Q: The target is the POTRA domain of Haemophilus influenzae outer membrane protein assembly factor BamA.

Target sequence: SIISDVKIKGNSVIPTEALKQNLDANGFKVGDVLIREKLNEFAKSVKEHYASVGRYNATVEPIVNTLPNNRAEILIQINED

Starting antibody Fv, numbered sequentially along each chain: VH: EVQLVQSGAEVKKPGASVKVSCKASGYFSTGAAIHWVRQAPGQGLEWMGRIGTKDGTPNYAQKFQGRVTMTRDTSISTAYMELSRLRSDDTAVYYCARLRSGYWGQGTLVTVSS VL: QSVLTQPPSVSEAPRQRVTISCSGSSSKFESMRIHWYQQLPGKAPKLLIYYNNLLEAGVSDRFSGSKSGTSASLAISGLQSEDEADYYCAAEDEDDGYVVFGGGTKLTVL

The two are predicted to dock like this:
């Protein structure tokens, strides 16, 4: 699937712009081919960042919405504890 | 914000080596490839090579094969480019960049003068 | 052996449209992805267009890219004095990670 949109919800400690910049740099830019294993690794690294600042119960869930024509939308759902 | 911050300007003699650093900063370091691109005064952009993701495997432009070494220290989110046997036509601004994502370092001027 | 050829300079009047070409010399060009960068004097390059025709976030939609056969183009409509800059195409081979830059094009807005 080709990534057509990336949305982030539930964050405030980490600004949306910072998360989007990191998504872009890690291969989740609009137009990139979606690699789900790498998306799960990215979500894990965000969760580890929350733990490093004392938010051990934070959750980071990547949700992929499949669209026609081999496209996908990504939602990063965050609960910051 | 994500930034690429490079080491400061260098003045070198012909025959010496230079090592330029490129530190990624922001909320998380990335595993994306780091490209090195130079620009001689008044000239265009010239790709030198890239260092890959986790395995650290570099790819060099043919012109620099044998003179350039690109490395990473992932523990401090820093990439390095070392150019050896410098000559006057190596005088340039050296950039690190994530080309696909559009993040560029501020550039490092290396001057090679006798 | 890949070479990307750009015109050394182009000029056009304000509010008009200009195109900048980028031509590859090999069959590999057709499989490569083209990016376009703007460079203002004394500044690092800025990404405008990636993957042939995708507009970078925050870049004006006056900029557009296309690719056909062995040629790619950057188009700038509604020219403004702020568009005076050097423009570079870059071709990236996703399989081996090799990149080549065009020689650059100086845009003058007259």
């Amino acid at each position: 699937s080709i990534i057509s949109d990336v949305k982030i919800k539930g964050n405030s400690v980490i600004p949306t712009e910072a998360l989007k910049q990191n998504l872009d740099a890690n291969g989740f830019k609009v137009g990139d081919v979606l690699i789900r294993e790498k998306l799960n690794e990215f979500a894990k690294s965000v969760k580890e960042h929350y733990a490093s600042v004392g938010r051990y119960n934070a959750t980071v869930e990547p949700i992929v919405n499949t669209l026609p024509n081999n496209r996908a939308e990504i939602l990063i759902q965050i609960n910051e504890d | 914000e994500v930034q690429l911050v490079q080491s400061g300007a260098e003045v070198k003699k012909p025959g010496a080596s230079v090592k330029v650093s490129c530190k990624a900063s922001g909320y998380f370091s990335t595993g994306a490839a780091i490209h090195w691109v130079r620009q001689a005064p008044g000239q265009g952009l010239e790709w030198m090579g890239r260092i890959g993701t986790k395995d650290g495997t570099p790819n060099y432009a043919q012109k620099f094969q044998g003179r350039v070494t690109m490395t990473r220290d992932t523990s401090i989110s820093t990439a390095y480019m070392e150019l050896s046997r410098l000559r006057s036509d190596d005088t340039a601004v050296y950039y690190c960049a994530r080309l696909r994502s559009g993040y560029w370092g501020q550039g490092t001027l290396v001057t090679v003068s006798s | 052996q890949s070479v990307l050829t750009q015109p050394p300079s182009v000029s056009e009047a304000p509010r008009q449209r200009v195109t900048i070409s980028c031509s590859g010399s090999s069959s590999k060009f057709e499989s490569m992805r083209i990016h376009w960068y703007q460079q203002l004097p004394g500044k690092a390059p800025k990404l405008l267009i990636y993957y042939n025709n995708l507009l970078e976030a925050g870049v004006s939609d006056r900029f557009s890219g296309s690719k056909s056969g062995t040629s790619a183009s950057l188009a700038i409509s509604g020219l403004q004095s702020e568009d005076e800059a050097d423009y570079y195409c870059a071709a990236e081979d996703e399989d081996d990670g090799y990149v080549v830059f065009g020689g650059g094009t100086k845009l003058t807005v007259l």

A: All structures and binding outcomes here are computed predictions, not measurements.

Q: The first candidate carries VH Y103F, in CDR-H3, where the tyrosine rests against target Q21. What happens?

A: By the model, it is about as likely to bind, so the starting design remains the current lead. Phenylalanine keeps target Q21 and adds A25, while VH Y27 reaches target H49. The hydroxyl seems dispensable.

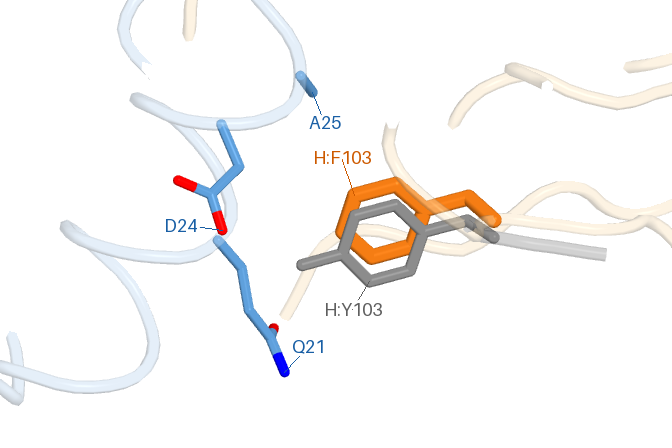
VH Y103F near target Q21, D24 and A25, with the old side chain gray, the new one orange and target residues blue. Only one of the repeated predictions is pictured each time, with dashes for its possible hydrogen bonds; the text goes by what most predictions agree on, which may be fewer bonds.

Q: VL Y50, a framework residue, lies against target K29 and V30 and hydrogen-bonds to the V30 backbone. What about Y50W?

A: Binding becomes far less likely, and the model cannot place the antibody reliably. Tryptophan is bulkier and lacks the hydroxyl, so it probably cannot reproduce tyrosine's fit against this loop.

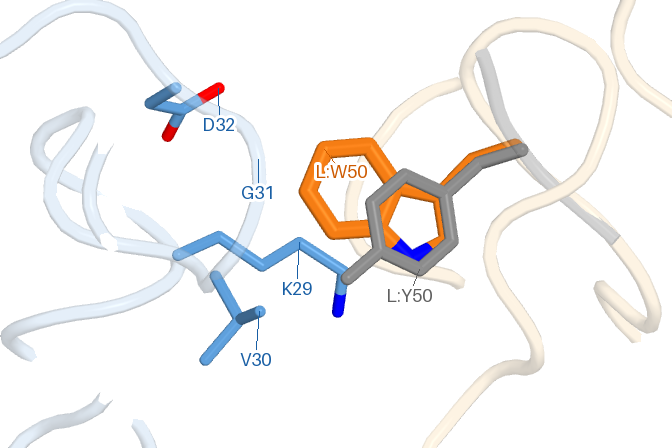
VL Y50W, overlaid on the earlier pose, with target K29, V30, G31 and D32.

Q: VH F28, in CDR-H1, sits among target I14, L19, N22, F42, V46 and H49. How does F28I fare?

A: The predicted chance of binding hardly moves, and the current lead stays. Isoleucine only grazes target Q21 and N22, but VH Y27 gains target L19, H49 and a backbone hydrogen bond with N22. The neighboring ring appears to compensate on this largely hydrophobic patch.

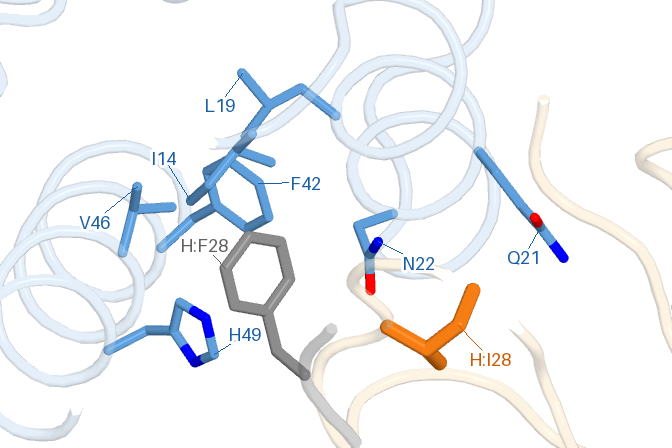
VH F28I with target I14, L19, Q21, N22, F42, V46 and H49.

Q: What if VL Y50, against target K29 and V30, is mutated to aspartate, Y50D?

A: The model rates this candidate much less likely to bind and finds no dependable pose. Aspartate might seem to suit a nearby lysine, but it is probably too short to replace the ring's packing and the backbone hydrogen bond.

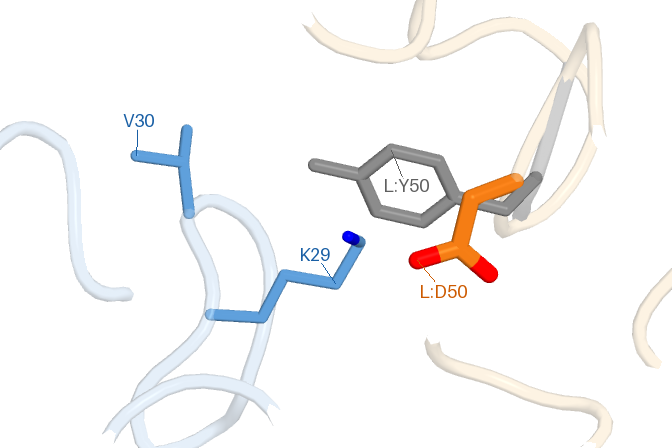
VL Y50D, overlaid on the earlier pose, with target K29 and V30.

Q: And VH F28T, replacing the ring on the patch around target L19, F42 and V46?

A: That is far less likely to bind, by the model, and its placement is uncertain. Threonine branches like isoleucine but is smaller and polar, which suggests that this position needs hydrophobic bulk.

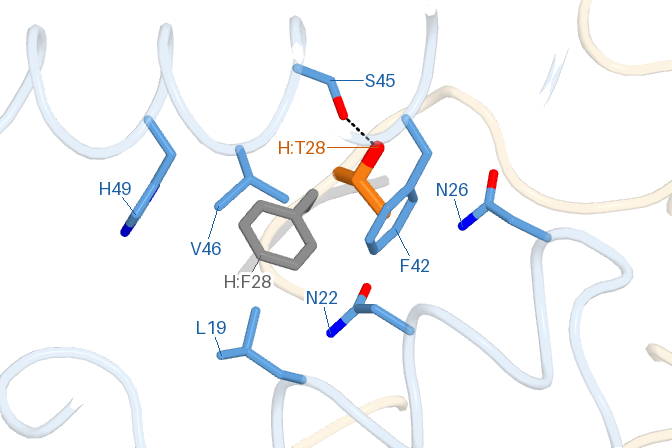
VH F28T with target L19, N22, N26, F42, S45, V46 and H49.

Q: VL E56, in CDR-L2, forms a salt bridge with target K29. What does E56M do?

A: The predicted likelihood of binding drops sharply, with no trustworthy arrangement of the complex. Methionine offers similar length without the charge, so the salt bridge probably helps anchor VL.

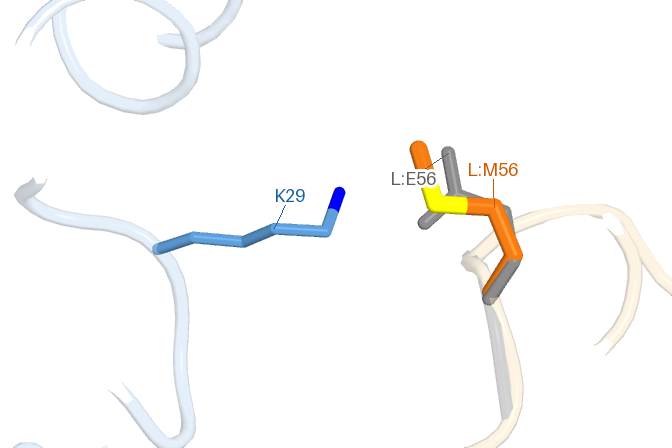
VL E56M, overlaid on the earlier pose, with target K29.

Q: VH Y27, in CDR-H1, touches target P15. How about Y27F?

A: This candidate is more likely to bind, by the model, and becomes the current lead. VH F27 takes over the patch that VH F28 held, contacting target I14, L19, N22, F42, V46 and H49, and forms a backbone hydrogen bond with N22. Without a hydroxyl to bury, the ring presumably settles more easily among nonpolar side chains.

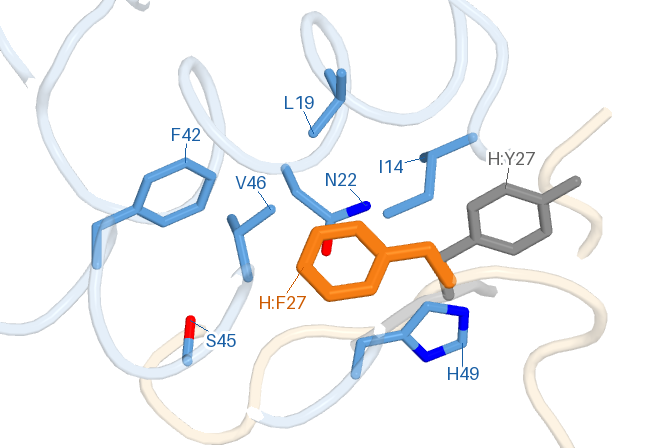
VH Y27F with target I14, L19, N22, F42, S45, V46 and H49.

Q: In the current lead, VH S101 of CDR-H3 touches and hydrogen-bonds to target Q21. What follows from S101H?

A: The model makes binding less likely. Histidine leaves target Q21, lies against D24 and A25, and hydrogen-bonds to the D24 backbone. These contacts apparently do not make up for the fit of a small residue beside Q21.

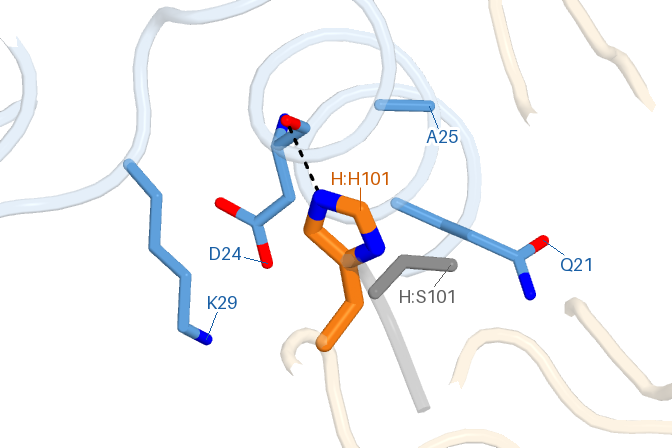
VH S101H with target Q21, D24, A25 and K29.

Q: VH F27 now covers the patch around target L19, V46 and H49. What about F27I?

A: It is predicted to be less likely to bind. The backbone hydrogen bond with target N22 survives, but the side-chain packing disappears. VH V2 gains contacts with target Q21 and N22, and VH Y103 with A25, yet these seem a poor substitute for a broad, flat ring.

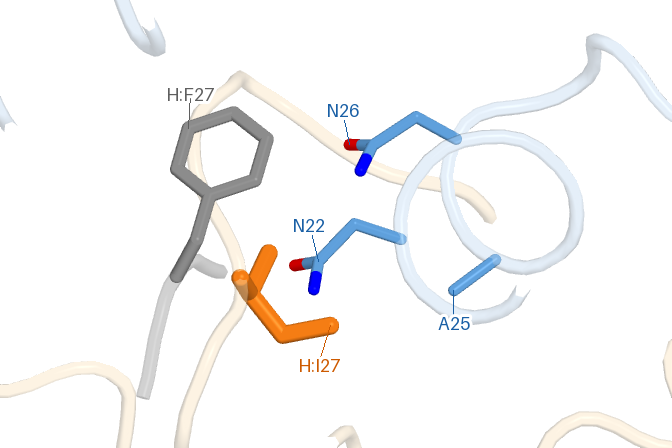
VH F27I, with the earlier binder overlaid on the new pose, near target N22, A25 and N26.

Q: What does VH S101K do in place of the serine bonded to target Q21?

A: Binding is much less likely, by the model. Lysine forms a salt bridge with target D32 but leaves Q21. VH S29 loses its hydrogen bond to target N26 and VH R98 its contact with A25, although VH V2 and T30 gain contacts. The long side chain probably shifts the interface at a cost the salt bridge cannot repay.

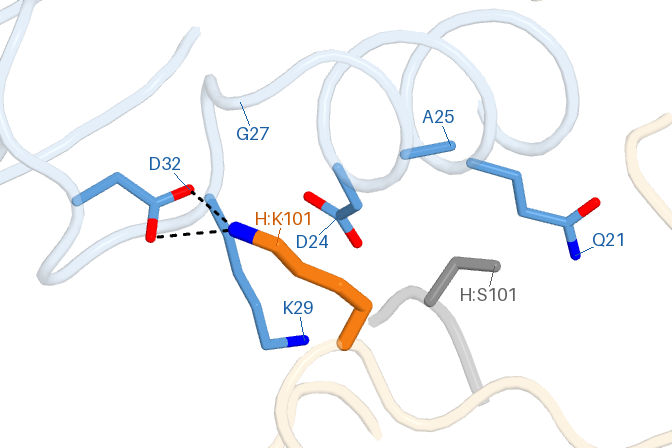
VH S101K with target Q21, D24, A25, G27, K29 and D32.

Q: VH S29, in CDR-H1, hydrogen-bonds to target N22 and N26, has a backbone bond with N22, and touches N22 and F42. And S29A?

A: The model considers it less likely to bind. Alanine retains only the backbone bond and packing with target N22. The serine hydroxyl, well suited to the two asparagine amides, is probably what is missed.

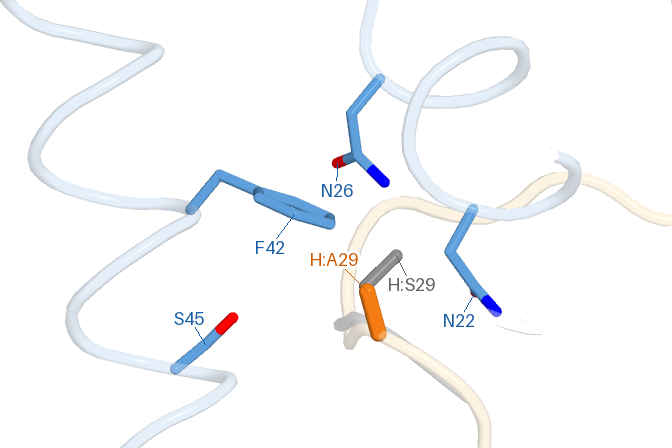
VH S29A with target N22, N26, F42 and S45.

Q: VH Y103 now hydrogen-bonds to target E17 as well as resting on Q21. How does Y103S fare?

A: Its computed chance of binding is lower. Serine loses target E17 and scarcely reaches Q21, so it seems too short to cover this part of the helix.

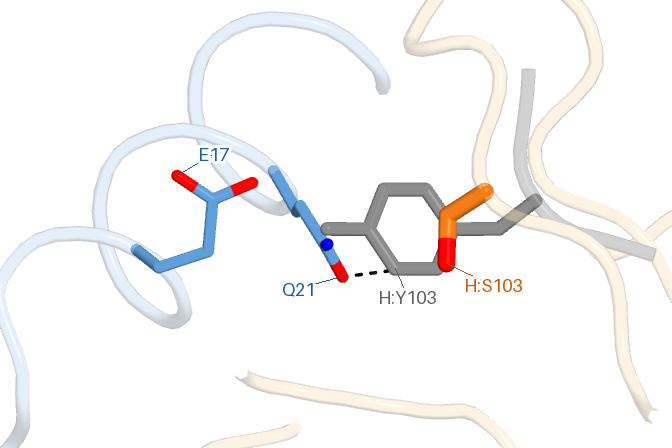
VH Y103S with target E17 and Q21.

Q: In the current lead, VH F28 only brushes target N22. What happens with F28S?

A: The candidate is far less likely to bind, by the model, and has no reliable pose. The slight contact does not explain this. Since isoleucine is tolerated in the starting design and threonine is not, hydrophobic bulk here may support the shape of CDR-H1.

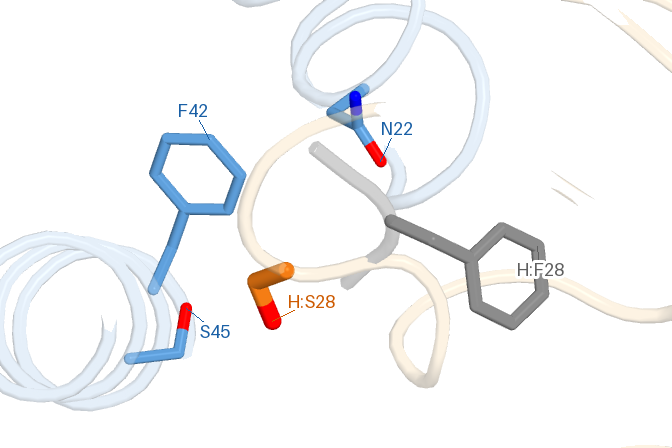
VH F28S, overlaid on the earlier pose, with target N22, F42 and S45.

Q: And VH F27S, at the ring contacting target I14, L19, N22, F42, V46 and H49?

A: Predicted binding becomes much less likely, and the antibody finds no convincing position. Serine has neither the size nor the nonpolar surface for this patch, which may explain why it costs more than isoleucine.

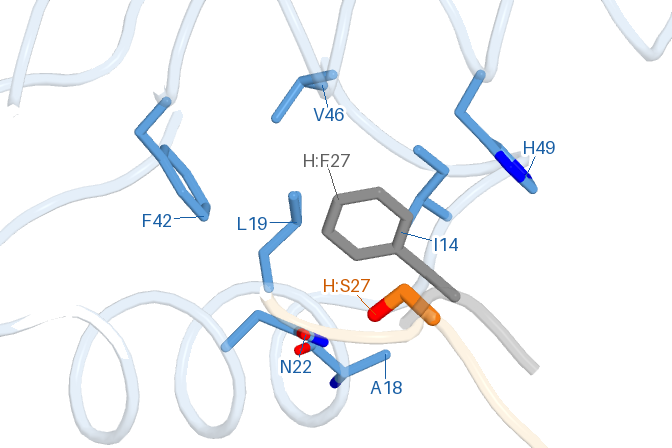
VH F27S, overlaid on the earlier pose, with target I14, A18, L19, N22, F42, V46 and H49.

Q: VL Y50 still touches target K29 and bonds to the V30 backbone. What does Y50D do alongside VH Y27F?

A: Again the model finds binding far less likely, with no secure pose. The change in VH evidently does not relieve the need for tyrosine's ring and reach here.

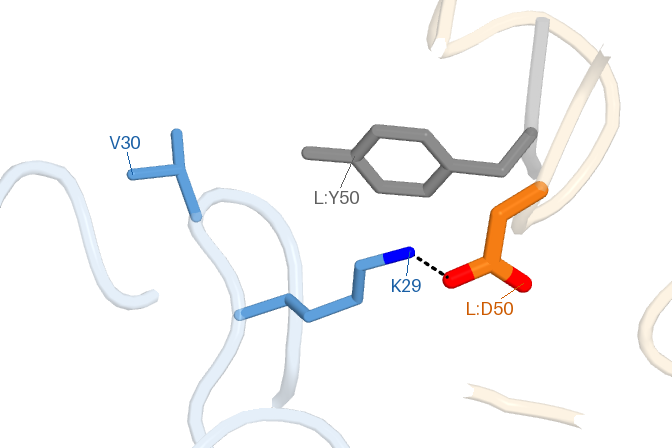
VL Y50D with target K29 and V30.

Q: What about VH Y103L, replacing the tyrosine that contacts target E17 and Q21?

A: By the model, it is more likely to bind, and it joins VH Y27F in the current lead. Leucine keeps target Q21 without the E17 hydrogen bond. VH S101 gains target A25 and a backbone bond with Q21, though VL E56 comes near the like-charged target D24. A compact hydrophobe may cover Q21 while letting CDR-H3 settle closer.

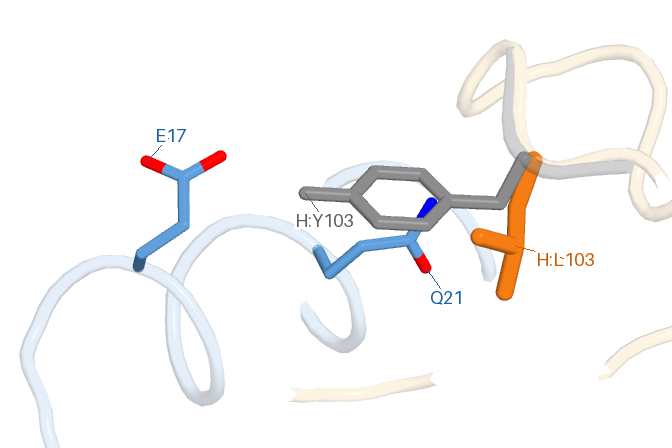
VH Y103L with target E17 and Q21.

Q: VH R98, in CDR-H3, hydrogen-bonds to target N22 and touches A25. What comes of R98S?

A: The model favors it as more likely to bind, making it the current lead. Serine only skims target A25, while VH F28 gains A25 and VH V2 a backbone bond with Q21. VH S101 trades its hydrogen bonds to target Q21 and its D24 contact for packing on Q21. Removing a bulky charge may ease the fit, but the contacts give no clear explanation.

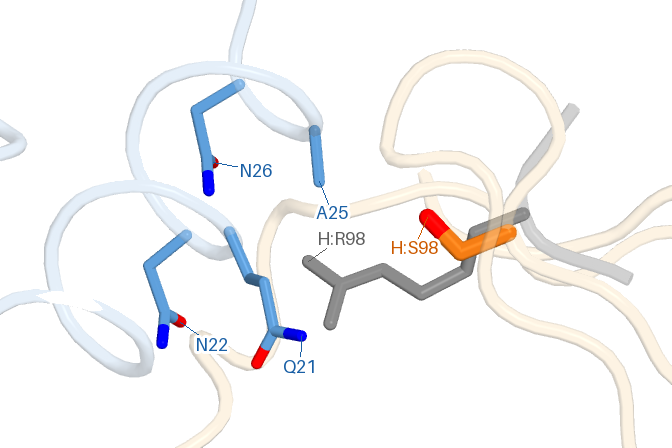
VH R98S with target Q21, N22, A25 and N26.

Q: Which design is best overall?

A: The one combining VH Y27F, R98S and Y103L. By the model, it is far more likely to bind than the starting design, and its interface is predicted with confidence.

Final sequence: VH: EVQLVQSGAEVKKPGASVKVSCKASGFFSTGAAIHWVRQAPGQGLEWMGRIGTKDGTPNYAQKFQGRVTMTRDTSISTAYMELSRLRSDDTAVYYCASLRSGLWGQGTLVTVSS VL: QSVLTQPPSVSEAPRQRVTISCSGSSSKFESMRIHWYQQLPGKAPKLLIYYNNLLEAGVSDRFSGSKSGTSASLAISGLQSEDEADYYCAAEDEDDGYVVFGGGTKLTVL

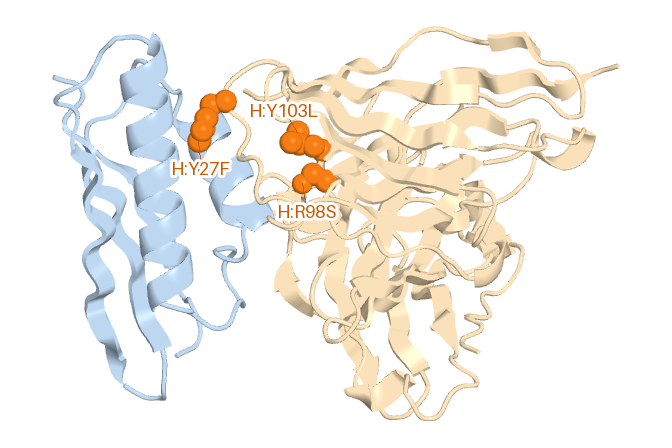
The final complex, with the target pale blue, the binder pale orange and the mutated side chains as orange spheres.

Q: What does this target want from a binder?

A: The predictions favor phenylalanine at VH 27, on the patch around target I14, L19, V46 and H49, with a sizable hydrophobe at VH 28. They favor serine at VH 29 for hydrogen bonding to target N26, serines at VH 98 and 101, and leucine at VH 103 against target Q21.

On the target's loop, they favor VL Y50 against K29 and V30, and the negative charge of VL E56 for K29. VL R33 and Y51 also bond to target D32, though neither is tested by mutation.

They disfavor small polar residues at VH 27, 28 and 103, large ones at VH 101, tryptophan or aspartate at VL 50, and losing the charge at VL 56.